# Reading the interface between a minibinder and a MalT-like TPR protein

The starting design was a 72-residue minibinder that laid two helices against its target, a MalT-like TPR region domain-containing protein from Sphaerobolus stellatus. All the structures and rankings that follow were computed predictions, with nothing measured.

Target sequence: MCQDQLEDAEKSFQDALELHKQAQDVLGQANDLRKLGELYMHRDQLEEAEKNFQDALELHKQAQSVIGKANDLWDLGRLYMCQHQLEEAEKSLQDALELYEQAQSVLGQANTHYDLGRLYMCCDQNNQAENSLNTALALYKQINMQIYEASVLELLSQLEIHNIN

Starting binder: MTKAEYHAILRVKLPAAQKRLADLEKAMRELEADAVSDGSNLKERHATLDELQSDEFDTQSYIQFYKRELAK

The binder's second helix made most of the contacts. It began on a hydrophobic patch formed by target Met145, Ile147 and Tyr148, crossed the charged Arg34 and Lys35, and ended near target Leu27 and Ala63. The first helix leaned on the same hydrophobic patch. Each mutant was compared with the baseline, the best design up to that point.

## Leu42→Glu/His46→Asn

We begin near the start of the second helix, where binder Leu42 rested on target Ile147 and Ala150. Binder His46 touched target Tyr114 and Tyr148 and hydrogen-bonded to Ser151. Changing them to glutamate and asparagine gave a mutant that ranked far worse. It could not be placed reliably on the target, so there were no new contacts to read. Lost hydrophobic cover may have been the trouble, though neither mutation was tested alone.

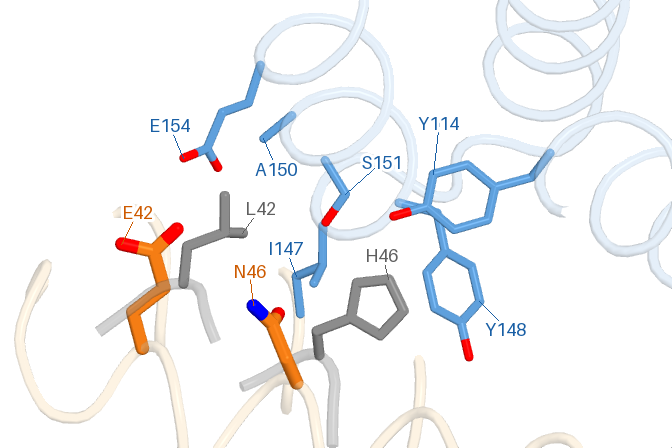
Leu42→Glu/His46→Asn laid onto the earlier pose near target Tyr114, Ile147 and Tyr148, with old side chains gray, new ones orange and target residues blue. These views use one predicted model apiece and draw its polar contacts as dashes; the text counts only contacts that most of the models share.

## Gln64→Glu

Farther along that helix, binder Gln64 only grazed target Ser65, Val66 and Ile67. With glutamate there, the design ranked better and became the baseline. Glu64 settled against all three, hydrogen-bonding to Ser65 and to the backbone of the other two. A target helix begins at this spot, and the exposed amide groups at the start of a helix tend to welcome negative charge, which probably favored the acid.

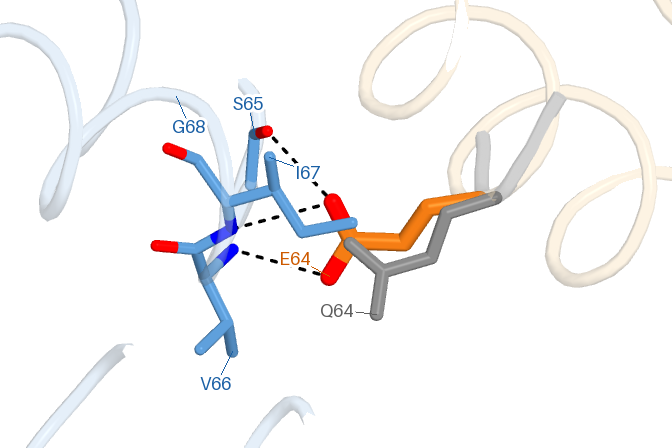
Gln64→Glu beside target Ser65, Val66 and Ile67.

## Tyr62→Met/Glu64→His

Next, histidine replaced that glutamate beside target Ser65, and methionine replaced binder Tyr62, which lay on target Leu27, Gly28 and Asn31. The pair ranked far worse. Met62 kept only Leu27, His64 found no lasting partner, and binder Ser61 lost its hydrogen bond to target Asn31. Removing the ring and the charge together likely loosened this end of the helix.

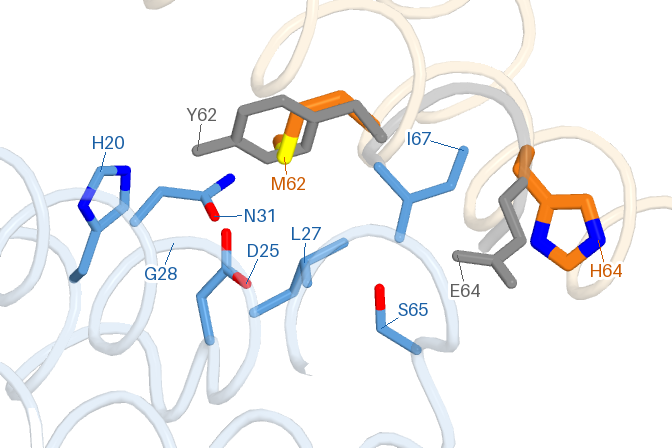
Tyr62→Met/Glu64→His with target Leu27, Gly28, Asn31, Ser65 and Ile67.

## Phe57→Asp

In the middle of the interface, binder Phe57 sat among target Asn71, Trp74, Leu107 and Gly108. An aspartate in its place ranked worse. It formed a salt bridge with target Arg34 but retained only Asn71 of the old partners, while binder Ser54 lost its bonds to Arg34. One ion pair apparently could not repay the loss of a broad nonpolar surface.

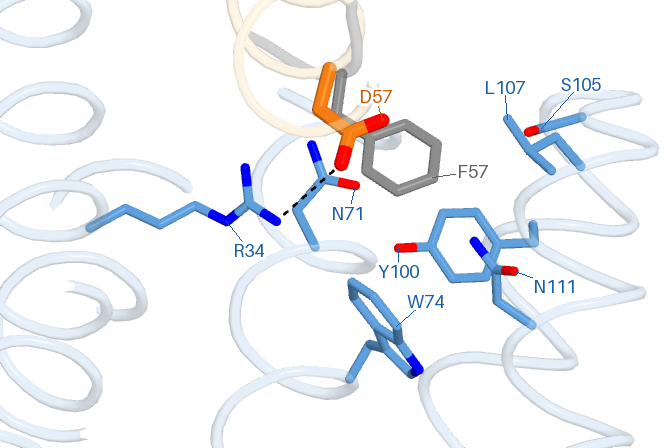
Phe57→Asp among target Arg34, Asn71, Trp74 and Leu107.

## Glu25→Phe

On the first helix, binder Glu25 had no consistent contact with the target. When it became phenylalanine, the design ranked worse. The ring reached target Met145, and binder Leu49 lost its own contact with that residue. The newcomer may simply have displaced a better-fitting partner.

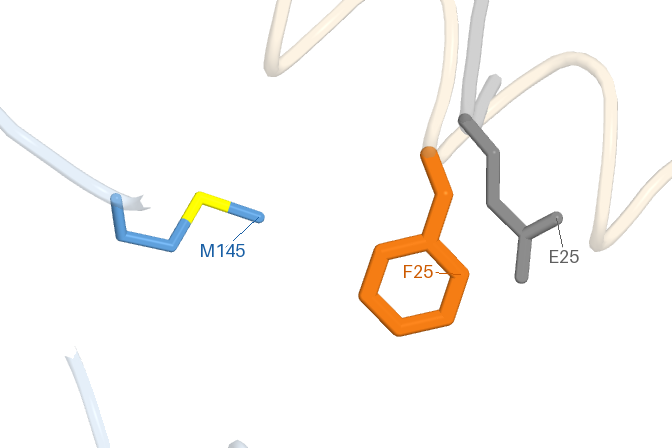
Glu25→Phe next to target Met145.

## Asp50→Ile/Phe65→His

Binder Asp50, hydrogen-bonded to target Tyr148, was changed to isoleucine, and binder Phe65, lying against target Leu27, to histidine. This mutant ranked worse than the baseline. Ile50 just brushed the tyrosine and made no hydrogen bonds to it, while His65 still met Leu27. The cost could have come from the missing bonds, from setting a more polar ring against leucine, or from both.

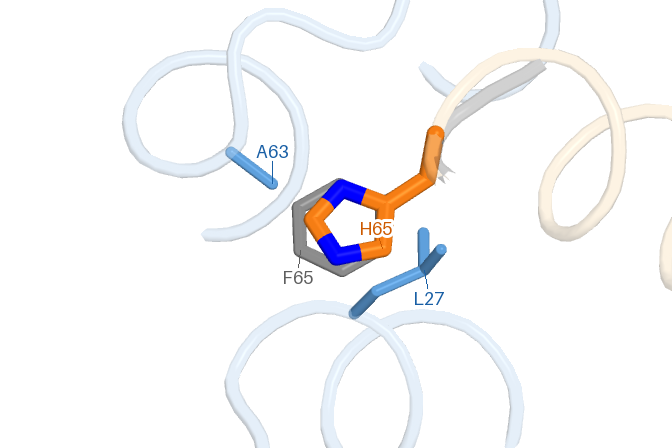
Phe65→His near target Leu27 and Ala63.

## Glu64→Trp

Here tryptophan took the place of binder Glu64, which had been bonded to target Ser65 and the backbone of Val66 and Ile67. The result ranked far worse. Trp64 made no stable contact, and the disturbance spread: binder Ser54 let go of target Arg34, and binder Asp58 of target Asn31. A bulky, neutral ring seemed a poor match for the start of that target helix.

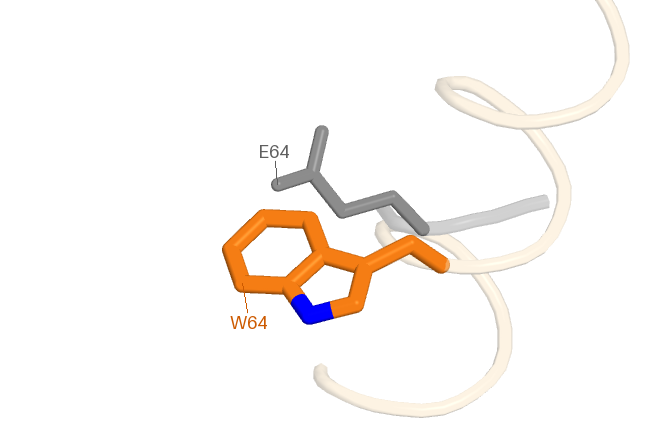
Glu64→Trp, with the old binder laid onto the new pose and no target residue near enough to draw.

## Ser54→Asp/Gln60→Arg

Binder Ser54 hydrogen-bonded to target Arg34, Lys35 and Glu38, and binder Gln60 leaned on target Ile67. Swapping in aspartate and arginine, respectively, left the design ranking worse. Asp54 gained a salt bridge to Arg34 but sat close to the negative Glu38, so repulsion may have offset the attraction. Arg60 hardly reached Ile67, and binder Phe57 slipped off target Trp74, leaving the blame uncertain.

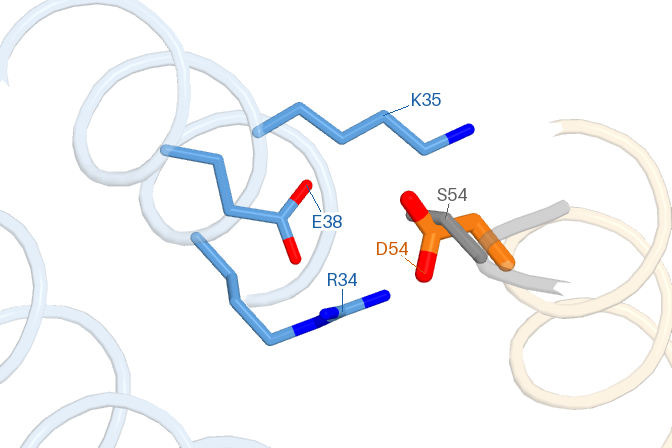
Ser54→Asp facing target Arg34, Lys35 and Glu38.

## Leu49→Phe

Binder Leu49 nestled against target Met145, Ile147 and Tyr148. Enlarged to phenylalanine, it gave a mutant that ranked worse. The ring touched the same residues, although binder His46 lost contact with Tyr148. Perhaps the larger, flatter side chain crowded a site that leucine already fitted.

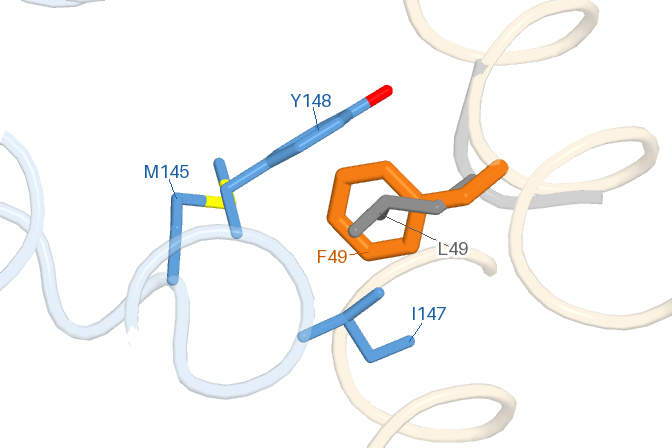
Leu49→Phe against target Met145, Ile147 and Tyr148.

## Leu31→Met

Back on the first helix, binder Leu31 made only glancing contact with target Ile147. Methionine there ranked about the same, and the baseline stood. Its contact with Ile147 was equally faint, suggesting that this position lay too near the edge for a mild substitution to matter.

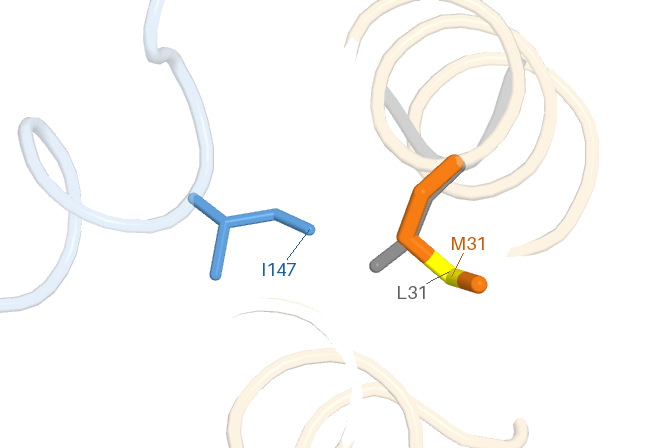
Leu31→Met near target Ile147.

## Glu32→Ser/Ser54→Thr

Binder Glu32 lay across target Met145, Gln146 and Ile147, hydrogen-bonding to the backbone of the latter two. It became serine, while binder Ser54, the partner of target Arg34, Lys35 and Glu38, became threonine. Together they ranked better, and both joined Glu64 in the baseline.

Ser32 kept the backbone bonds and still touched Met145 and Ile147, whereas Thr54 gave up the hydrogen bonds and simply rested on Lys35. Binder Ser61 gained target Leu27, but other contacts vanished, including the salt bridge from binder Asp55 to Lys35. Serine may have held the backbone without the cost of burying a charge. Still, the contacts did not clearly explain the gain, and neither mutation could claim it alone.

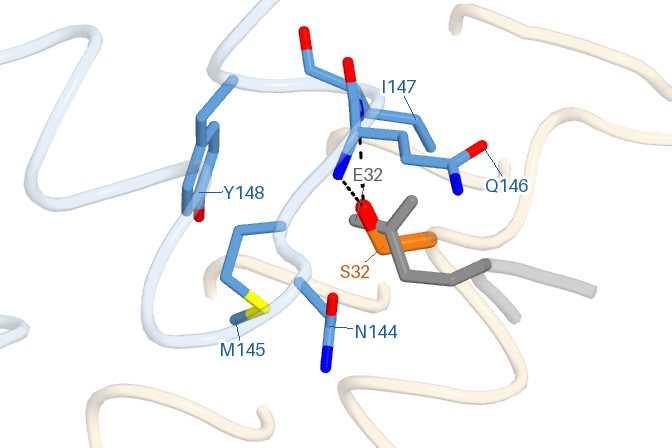
Glu32→Ser beside target Met145, Gln146 and Ile147.

## Glu25→Phe with Ser32 and Thr54 in place

Binder Glu25 still lacked a regular target partner, and phenylalanine was tried on this baseline too. The ranking was essentially unchanged, so glutamate stayed. The ring now met target Leu107, while binder Phe57 left Leu107 and regained target Trp74, and binder Asp50 lost a hydrogen bond to target Tyr148. In both settings, the added ring seemed to trade one contact for another.

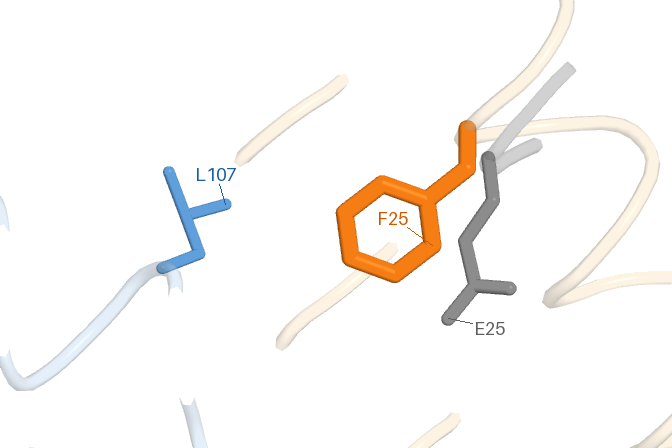
Glu25→Phe next to target Leu107.

## Ala35→Met

The small binder Ala35 scarcely reached target Gln146. Lengthening it to methionine produced a design that ranked better and was carried forward. Met35 lay on target Ile147, and its neighbor Val36 picked up target Gln146 and Ile147. Binder Leu42 and His46 withdrew from Ile147, and His46 from target Tyr148 as well. The flexible, nonpolar side chain probably let the first helix cover this patch more snugly.

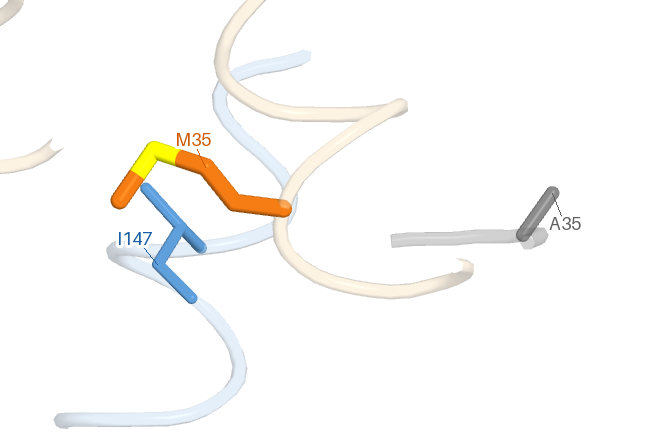
Ala35→Met by target Ile147, with the old binder laid onto the new pose.

## Ser61→Thr/Arg68→Gln

Binder Ser61 touched target Leu27 and hydrogen-bonded to Asn31, while binder Arg68 bonded to the backbone of target Ala63 and Gln64. With threonine and glutamine substituted, the mutant ranked about level with the baseline and was not kept. Thr61 preserved serine's contacts and added target Ile67, which binder Phe57 lost. Gln68 retained the bond to Gln64. The small gains and losses plausibly cancelled.

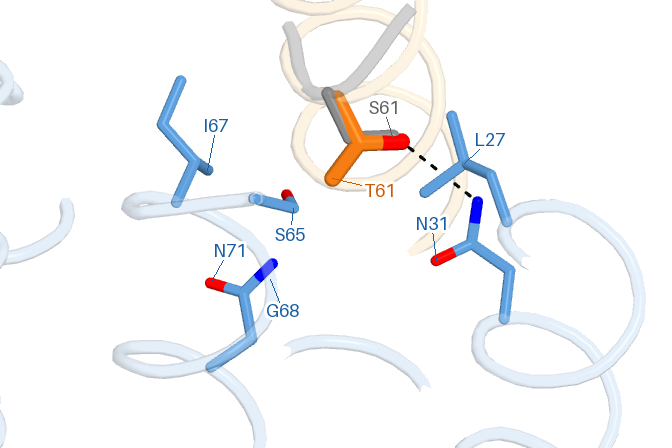
Ser61→Thr among target Leu27, Asn31 and Ile67.

## Leu49→Lys

Lysine was then put in place of binder Leu49, which at this stage contacted target Met145 and Tyr148. That design ranked far worse. Lys49 touched only target Ile147, binder Ser32 lost Met145, and binder Phe57 and Gln60 both came off target Ile67. A new hydrogen bond from binder Gln53 to Tyr148 did not compensate. Placing a charge in this hydrophobic patch was the likely problem.

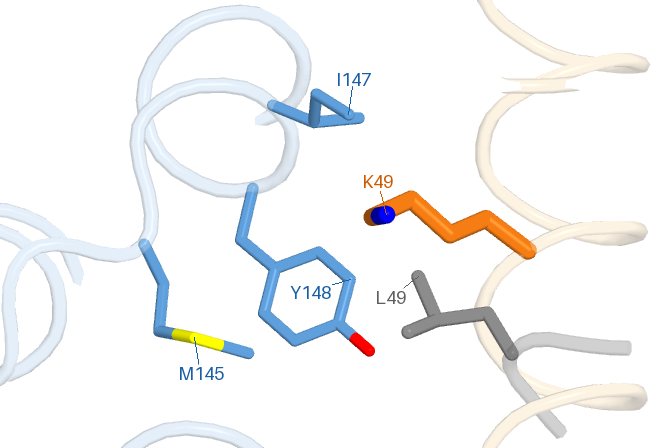
Leu49→Lys with target Met145, Ile147 and Tyr148.

## Glu64→Asp

Binder Glu64, now hydrogen-bonded to target Ser65 and the backbone of Val66, was shortened to aspartate. The ranking hardly moved, and glutamate remained. Yet Asp64 made neither bond and merely skimmed target Ile67, which binder Gln60 no longer touched. Given how glutamine and tryptophan had fared, negative charge near the helix start may have mattered more than any particular hydrogen bond.

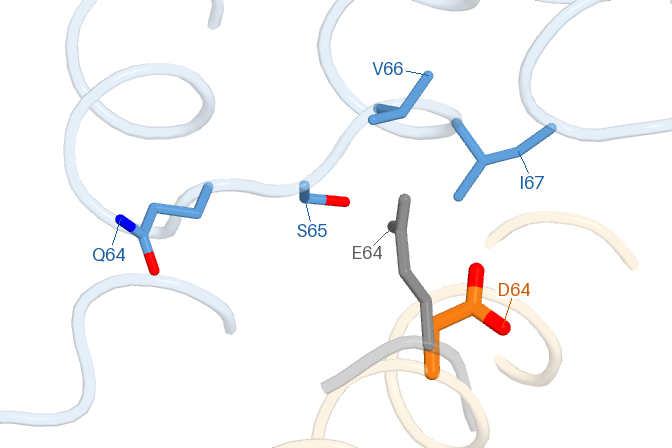
Glu64→Asp beside target Ser65, Val66 and Ile67.

## Tyr62→Glu

Binder Tyr62 covered target Leu27 and hydrogen-bonded to Asp25 and the backbone of Gly28. The glutamate mutant ranked worse. Both bonds disappeared, leaving only a light touch on Leu27. Glutamate presumably offered too little nonpolar surface, and its charge may have been unwelcome near target Asp25.

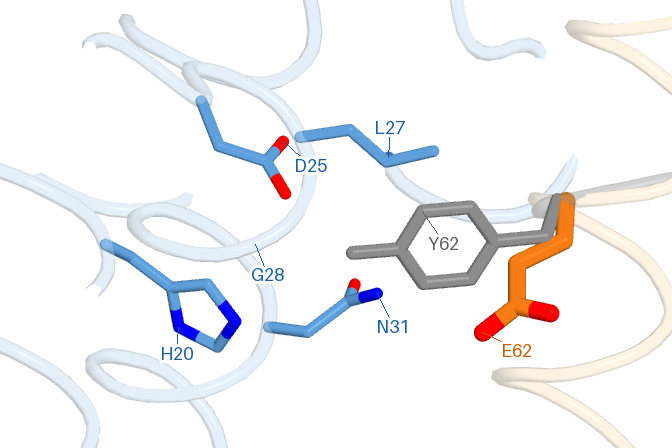
Tyr62→Glu near target Asp25, Leu27 and Gly28.

## Arg29→Leu

Binder Arg29 rested against Asn144 in a target loop. With leucine there, the design ranked worse. Leu29 kept Asn144 and added target Met145, but binder Leu49 shifted from Met145 to target Ile147. Binder Val36 lost its hold on the target as binder His46 returned to the patch. The extra contact may have come at the expense of better packing nearby.

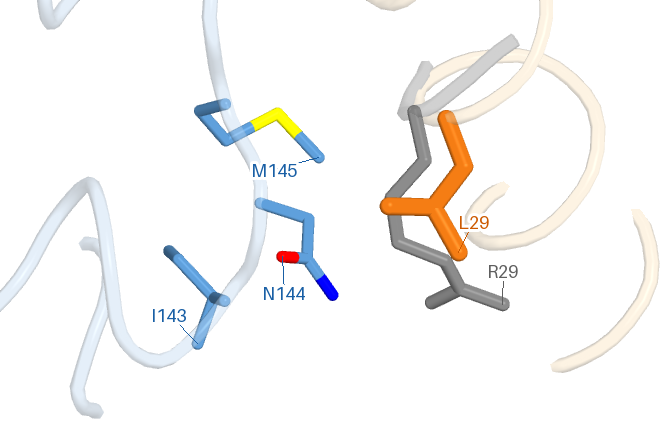
Arg29→Leu alongside target Ile143, Asn144 and Met145.

## Met28→Trp/Ala33→Ser

Binder Met28, which sat on target Met145, became tryptophan, and binder Ala33, just within reach of target Gln146, became serine. This combination ranked far worse. Trp28 touched target Ile143 as well as Met145, and Ser33 stayed marginal. Binder Arg29 lost target Asn144, while binder Ser32 and Met35 ceded their packing against target Ile147 to Arg45 and His46 of the second helix. The big ring may have wedged the first helix out of position, though its effect was not isolated.

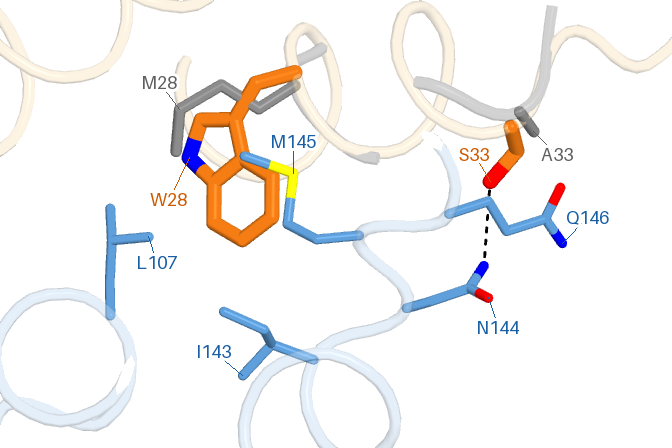
Met28→Trp/Ala33→Ser near target Ile143, Asn144, Met145 and Gln146.

## Glu32→Ser/Ala35→Met/Ser54→Thr/Gln64→Glu

The best design overall carried these four mutations. It ranked far better than the start, and its interface was predicted with confidence.

Final binder: MTKAEYHAILRVKLPAAQKRLADLEKAMRELSADMVSDGSNLKERHATLDELQTDEFDTQSYIEFYKRELAK

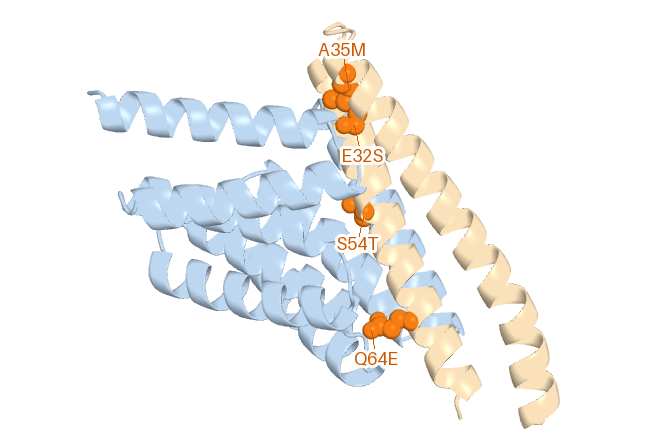
The final complex, with the target pale blue, the binder pale orange and the side chains that differ from the start as orange spheres.

So what did this target want from a binder? Around target Met145, Ile147 and Tyr148, the predictions favored nonpolar side chains of moderate size, with leucine at binder position 49 and methionine at 35. Binder Ser32 held the neighboring target backbone, and was favored in combination with Thr54, a neutral residue facing the target's mixed charges.

Along the second helix, the predictions favored keeping binder Phe57 against target Leu107 and binder Tyr62 over target Leu27, with an acid, either glutamate or aspartate, at binder position 64 near target Ser65. Binder Gln53, Asp58 and Ser61 supplied polar links to target Asn111, Lys35 and Asn31, respectively, though the first two were never varied.

The choices to avoid, by the same predictions, were lysine or phenylalanine at binder position 49, acids in place of the rings at 57 and 62, and a bulky ring at 64. Added hydrophobic groups at 25, 28 or 29 never came with a better ranking either, and each time their new contacts were accompanied by the loss of existing ones.